Student: A tyrosine sits in a loop of our target, a bacterial Ig-like domain-containing protein from Sporosarcina, and a 94-residue minibinder is modelled against it.

The target sequence is MKRWIVLVSLLLLLASCGNKDTLTTLADPVPDQTIPSHNEGISLELLQDVFDESPTHIKTKVANTTTNSFEIGPFYHIEVWKDDHWYILTYSDAVFLRDPHFRDGGSELTAHQEIQQTFSVEDLGIRLPAGTYRLVKTVLQRNPYHEVTVSATFIVQEM

The starting binder is STLEVLQEILDALVELAKEKGPDDITADEAYEIVDKKLKEKGLKKDPRESRLVYYSEDGSELLVPVRVNNKLYGLTVKVDEDGNVSGEIEEDKQ

Folding the sequences together gives this model.
Amino acid sequence: MKRWIVLVSLLLLLASCGNKDTLTTLADPVPDQTIPSHNEGISLELLQDVFDESPTHIKTKVANTTTNSFEIGPFYHIEVWKDDHWYILTYSDAVFLRDPHFRDGGSELTAHQEIQQTFSVEDLGIRLPAGTYRLVKTVLQRNPYHEVTVSATFIVQEM
Amino acid sequence: STLEVLQEILDALVELAKEKGPDDITADEAYEIVDKKLKEKGLKKDPRESRLVYYSEDGSELLVPVRVNNKLYGLTVKVDEDGNVSGEIEEDKQ
């Protein structure tokens, strides 16, 4: 039964809905504090990386400069810089619980291809206060099995 | 061992895929199995796990990445043209 996981997620959401300007994150900083924007021929770029206020959507470009094909889906983690560390926003994991029709995977990032994607802050049901954030993307090579992770930083200047 | 818990996860995913097919297994259902089996063995889920699963275009395959002890594994469930379901474990090449 998923009731324990749903209850923990719901409690975190209720805490953040209390008219506070603070974001709810996982308790521990992420183990990988340095994630490059280019890694093993994969790159992530934001079409706009400075926002005057919380964006509703963030447009991205993911590029594959290799001769290999990768699998790619629409999912991103979003992380916030606080207390000199990166932390995962808990709402990025909750997208599967809030939208039962959400489906990750099923697209191909072919050799030398660049694609555009959109990350929806609106779908998280939150506004991002002023701060520094990063989107984190993982793509998958199947033969041999290998994941490549990249990130892109953006700034929100006011709430 | 790590391989033992991964095989138990894979076996459970294979049984679920026999019931409803790889394409109908949601990421949430797959990771509920992962979380349960890791907890039973006293292992902790890596907090970075994104619940990212991968589906083949024709709906015959589901890949579930699992990170255990800072090592990444891919657990793949496949259904063939005859309806036979099988599973495979791959380690990230690094």

What surrounds that tyrosine?

Tutor: Binder residues L63, E90 and D92 gather around it, the target's Y145, while K93 forms a backbone hydrogen bond with it. Separately, a binder loop including R48 through Y55 lies across target P31, F75, D104 and L140. These structures are computed, and each substitution's effect is inferred from predictions rather than measured.

Student: What happens with Y54→Q and D92→L, both in binder loops?

Tutor: Computed binding goes down sharply. Y54 lies against target L140 and D92 hydrogen-bonds to target H146, but the variant cannot be placed reliably. Either substitution could be responsible.

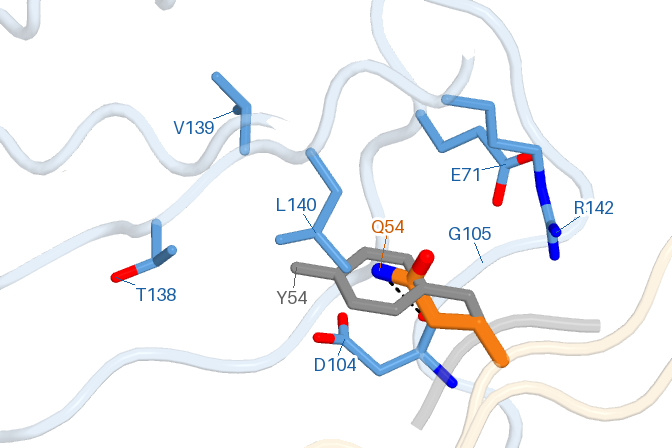
Y54→Q near target D104 and L140, with the old side chain gray, the new one orange and target residues blue. In every panel, a dashed line is a polar contact in that particular model; the text follows the consensus of the predictions, so the two can differ.

Student: And the loop substitutions L52→S and D92→E?

Tutor: The modelled interaction gets much stronger, so both carry forward into the incumbent, our best design so far. Serine gives up leucine's contact with target T138 but hydrogen-bonds to D104. Glutamate keeps the bond to target H146 and adds one to the E147 backbone, plausibly through its longer reach. Their contributions cannot be separated here.

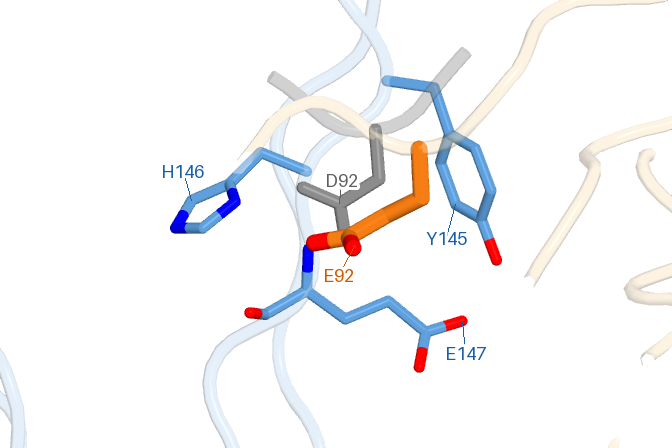
D92→E beside target Y145, H146 and E147.

Student: How does E49→W fare in the binder loop?

Tutor: It is computed to be unfavorable. Glutamate only grazes target L26, whereas tryptophan rests on T149. The binder shifts and loses hydrogen bonds to target H77 and D104, perhaps the price of accommodating the ring.

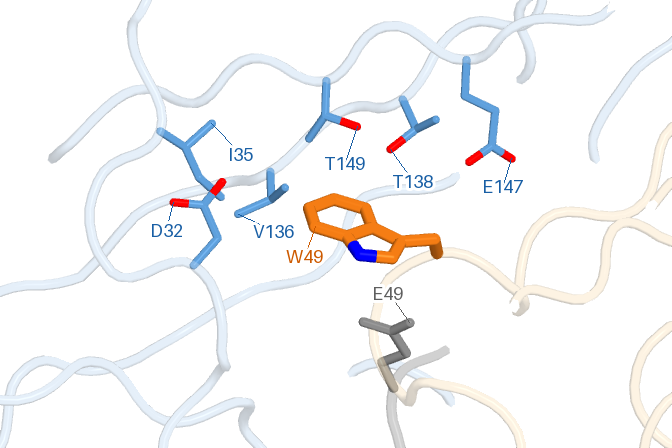
E49→W near target T149, with the old binder superimposed on the new pose.

Student: What about L72→V and E90→M, on the second and third strands?

Tutor: The modelled interface deteriorates badly. Valine retains leucine's target partners, Y145 and E147. Methionine still touches Y145 but loses glutamate's contact with P144 and its hydrogen bond to the Y145 backbone. That suggests a cost at position 90, without isolating it.

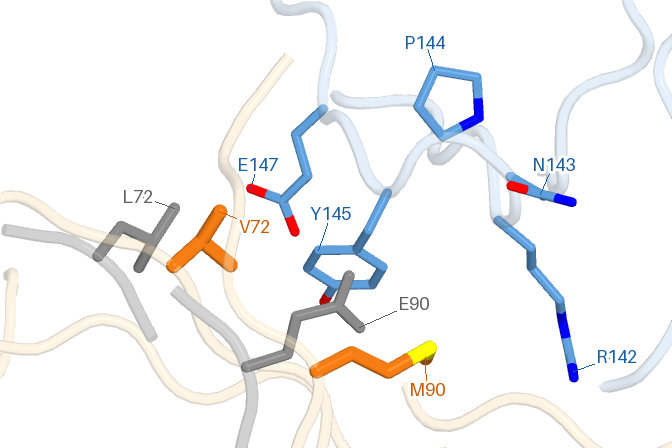
L72→V and E90→M by target P144, Y145 and E147.

Student: Back in the loop, what does R51→L do?

Tutor: Computed binding goes down. Arginine merely brushes target H77, and leucine is equally marginal at F75. The cost may be indirect, since binder S50 and Y55 lose backbone hydrogen bonds to the target.

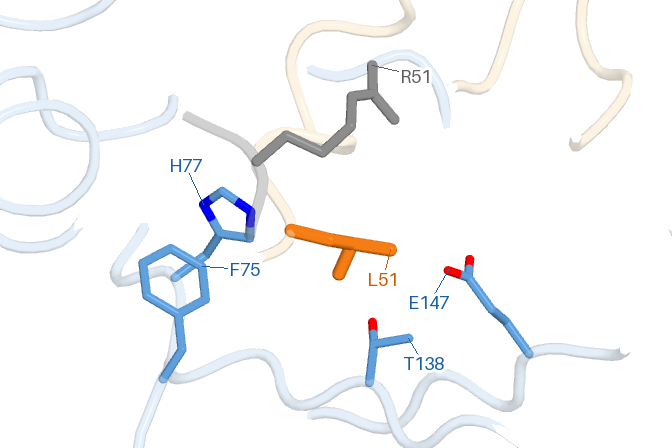
R51→L near target F75 and H77.

Student: Suppose the incumbent takes E92→F.

Tutor: That is expected to reduce affinity greatly, and no dependable binding arrangement emerges. A phenyl ring cannot reproduce glutamate's hydrogen bonds to target H146 and E147, a likely explanation that also fits the earlier leucine variant.

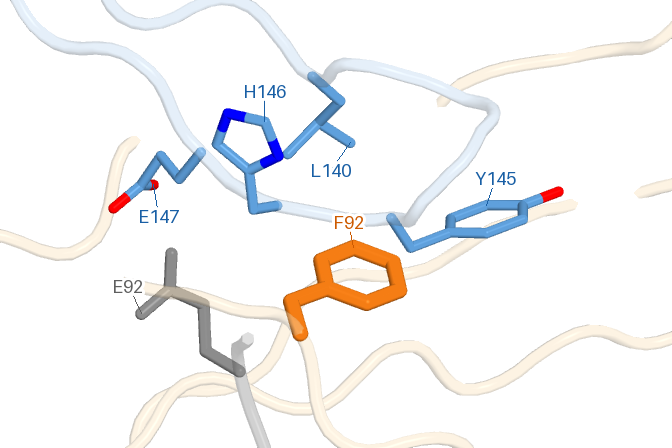
E92→F alongside target Y145, H146 and E147.

Student: What if L63→V, on the first strand, accompanies E90→L?

Tutor: The modelled interaction gets far weaker. The shorter valine keeps target Y145 but no longer reaches R142. Leucine at 90 cannot hydrogen-bond to the Y145 backbone as glutamate does, and the binder moves. Both losses may matter.

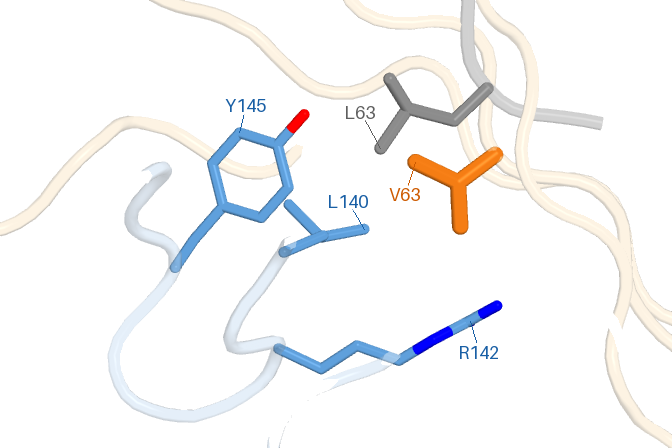
L63→V facing target L140, R142 and Y145.

Student: How about S52→Y?

Tutor: It is computed to be strongly unfavorable. Tyrosine still meets target F75 and D104, but serine's hydrogen bond to D104 disappears, as do the contacts that binder Y54 and Y55 make there. A bulky ring probably crowds this stretch of loop.

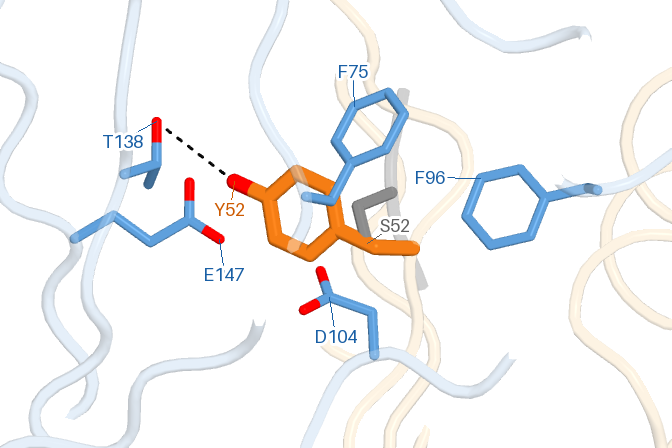
S52→Y near target F75 and D104.

Student: And L63→K?

Tutor: The modelled interface deteriorates. Lysine preserves the contact with target Y145, but brings a positive charge close to R142, where leucine offers neutral packing. Repulsion is a reasonable inference.

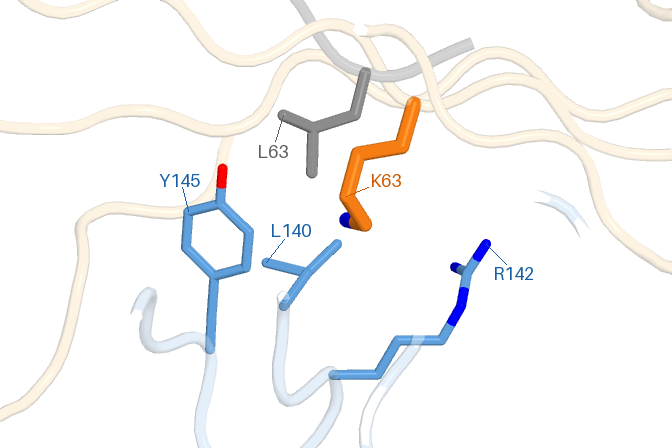
L63→K beside target R142 and Y145.

Student: What does L63→M give?

Tutor: Computed binding goes down here too. Methionine touches target L140 and Y145 in place of R142 and Y145, and binder E90 loses target P144. Hydrophobicity alone seems insufficient, so leucine's shape may count.

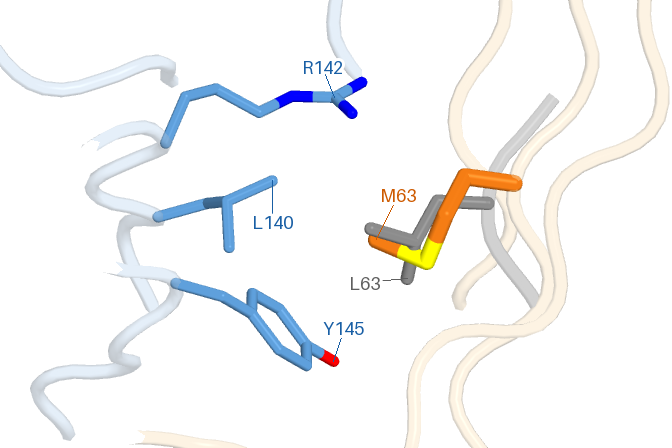
L63→M among target L140, R142 and Y145.

Student: How does Y54→R compare with the incumbent?

Tutor: It is expected to reduce affinity. Tyrosine lies against target D104 and L140. Arginine keeps L140, forms a salt bridge with D104 and hydrogen-bonds to the T138 backbone. However, this position's backbone bond to target R142 goes, along with binder E90's bond to Y145. Those losses may outweigh the new charge pair.

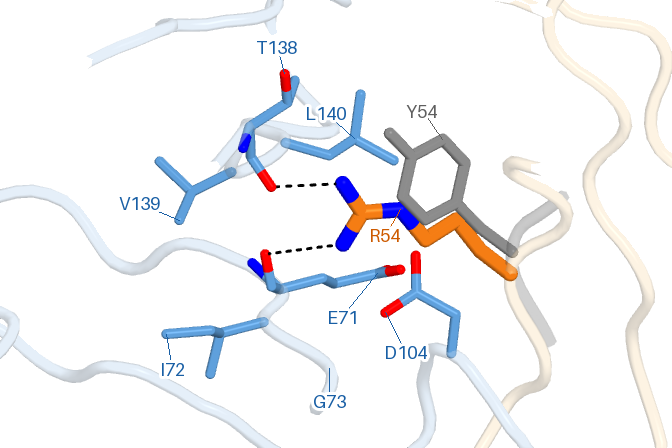
Y54→R near target D104, T138 and L140.

Student: What about E90→F alone?

Tutor: Computed binding drops steeply, and the binder's placement becomes uncertain. Phenylalanine has no counterpart to the carboxylate that accepts a hydrogen bond from the target's Y145 backbone. This time the cost belongs to position 90, consistent with the paired methionine and leucine variants.

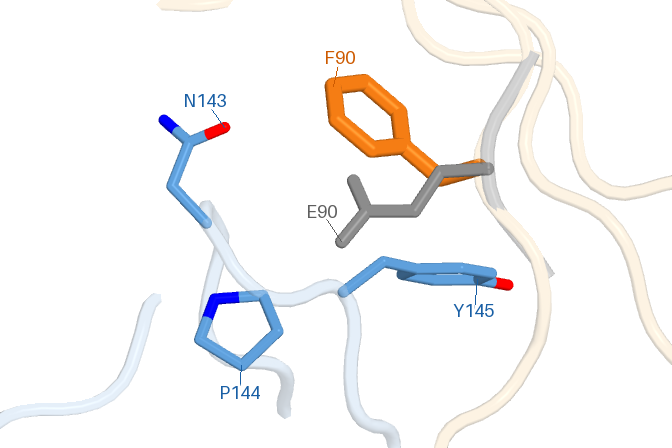
E90→F by target P144 and Y145, with the variant superimposed on the earlier pose.

Student: And S52→L together with Y54→L?

Tutor: The modelled interaction gets weaker. L52 touches target D104 and V139, bonding to D104 through its backbone, while L54 keeps L140 and trades D104 for E71. The binder repositions, and its Y55 loses backbone bonds to target D104 and G106, which may explain the decline.

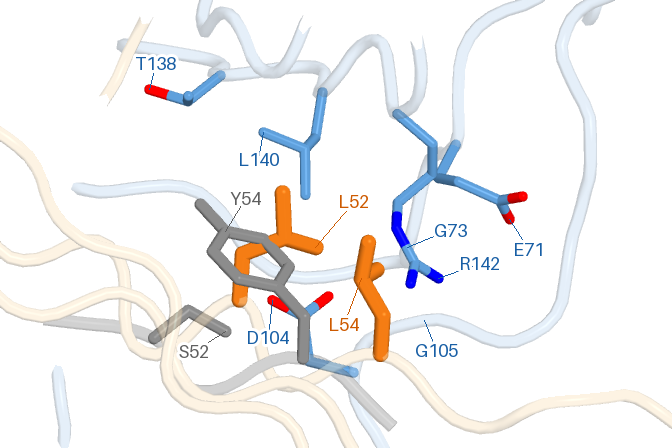
S52→L and Y54→L near target E71, D104 and L140.

Student: What does reversing a loop charge with R48→D do?

Tutor: The modelled interface improves, and D48 joins S52 and E92 in the incumbent. Arginine has no consistent partner, whereas aspartate settles against target P31. As the binder shifts, its E49 backbone bonds to target H77, S50 meets T138 and R51 meets F75. The benefit may come from this reseating, even though S52 loses its hydrogen bond to D104.

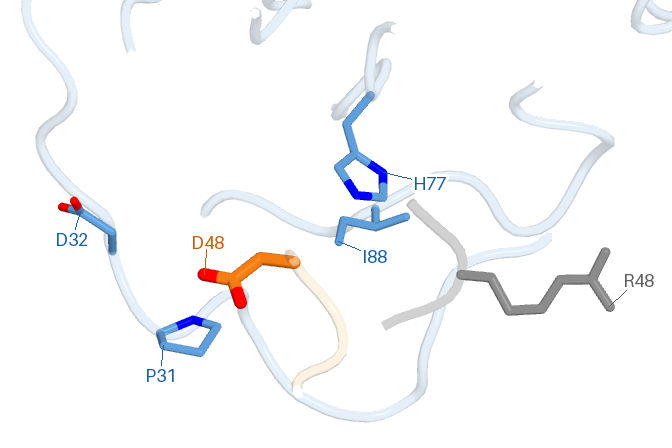
R48→D near target P31 and D32, with the old binder superimposed on the new pose.

Student: From there, what about D48→Y?

Tutor: That substitution is computed to be unfavorable. Tyrosine keeps target P31 and adds L26 and V30, but binder P47, E49 and S50 lose their respective contacts with P31, H77 and T138. It apparently gains packing at its neighbors' expense.

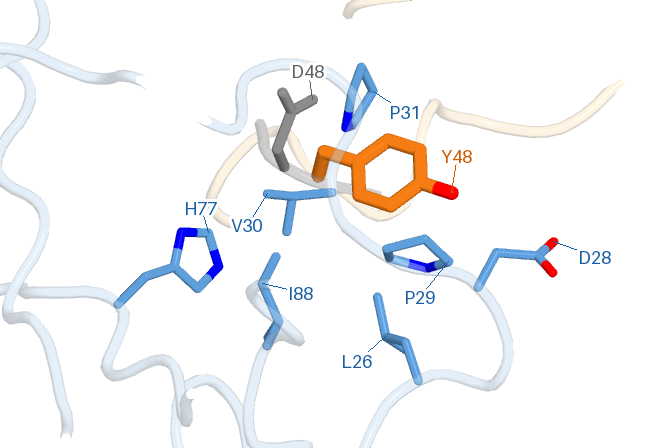
D48→Y beside target L26, V30 and P31.

Student: How does K93→W fare, in the binder's tail?

Tutor: Computed binding goes down a long way. Lysine rests against target P144 and pairs backbone to backbone with Y145. Tryptophan might be too bulky for that arrangement, but without a trustworthy structure the cause stays open.

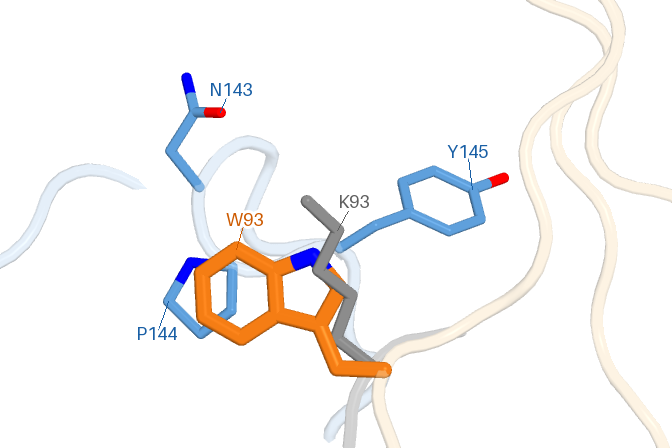
K93→W by target P144 and Y145, with the variant superimposed on the earlier pose.

Student: What follows from P47→I with S52→M in the loop?

Tutor: The modelled interface deteriorates markedly. Isoleucine loses proline's contact with target P31. Methionine presses against target F75, D104 and T138, where serine now only skims G73 through F75, and the binder shifts. Lost proline rigidity, added bulk or both could be responsible.

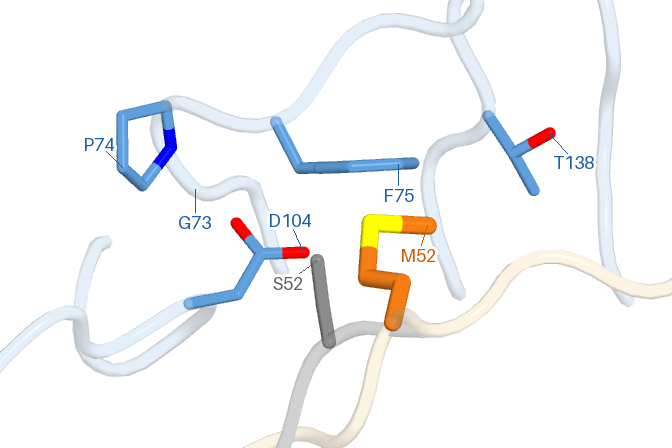
S52→M near target F75, D104 and T138.

Student: And S50→Y in the same loop?

Tutor: It is expected to reduce affinity substantially. Serine sits against target T138, while tyrosine lies on F75 and I88. The binder moves, and its P47, E49 and R51 lose their contacts with P31, H77 and F75. The ring seems too large for the incumbent's fit.

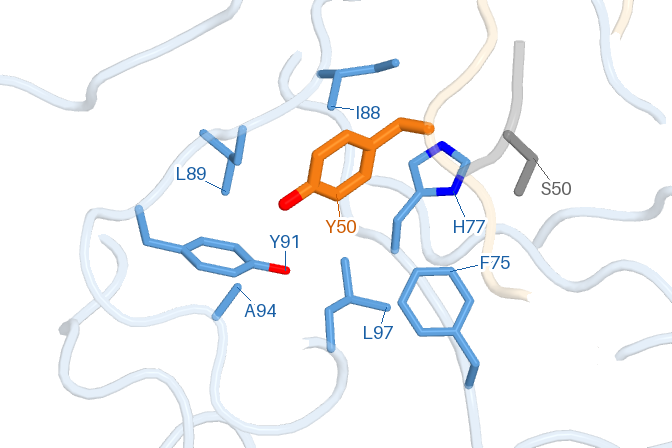
S50→Y near target F75 and I88, with the old binder superimposed on the new pose.

Student: Which design ranks highest overall?

Tutor: The one carrying R48→D, L52→S and D92→E. Its interface is confidently predicted, and its computed binding is far above that of the start.

Its sequence is STLEVLQEILDALVELAKEKGPDDITADEAYEIVDKKLKEKGLKKDPDESRSVYYSEDGSELLVPVRVNNKLYGLTVKVDEDGNVSGEIEEEKQ

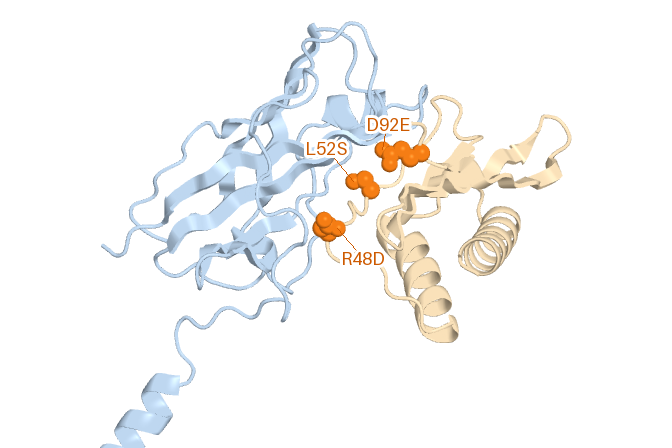
The whole final complex, with the target pale blue, the binder pale orange and the side chains of D48, S52 and E92 as orange spheres.

Student: So what does this target want from a binder?

Tutor: Around target P144 through E147, the predictions favor packing combined with hydrogen bonds. On the binder, that means glutamates at 90 and 92, lysine at 93 and leucine at 63, with L72 alongside and E61 paired with target R142. Along target P31, H77 and T138, they favor a compact binder loop with P47, aspartate at 48 and small serines at 50 and 52, while retaining E49, R51 against target F75 and Y54 against L140.

They argue against hydrophobic replacements at 90 or 92, positive charge at 63, and large aromatics at 48, 49, 50, 52 or 93. Extra contacts from one side chain often come with losses among its neighbors, so judge each substitution by the whole modelled interface.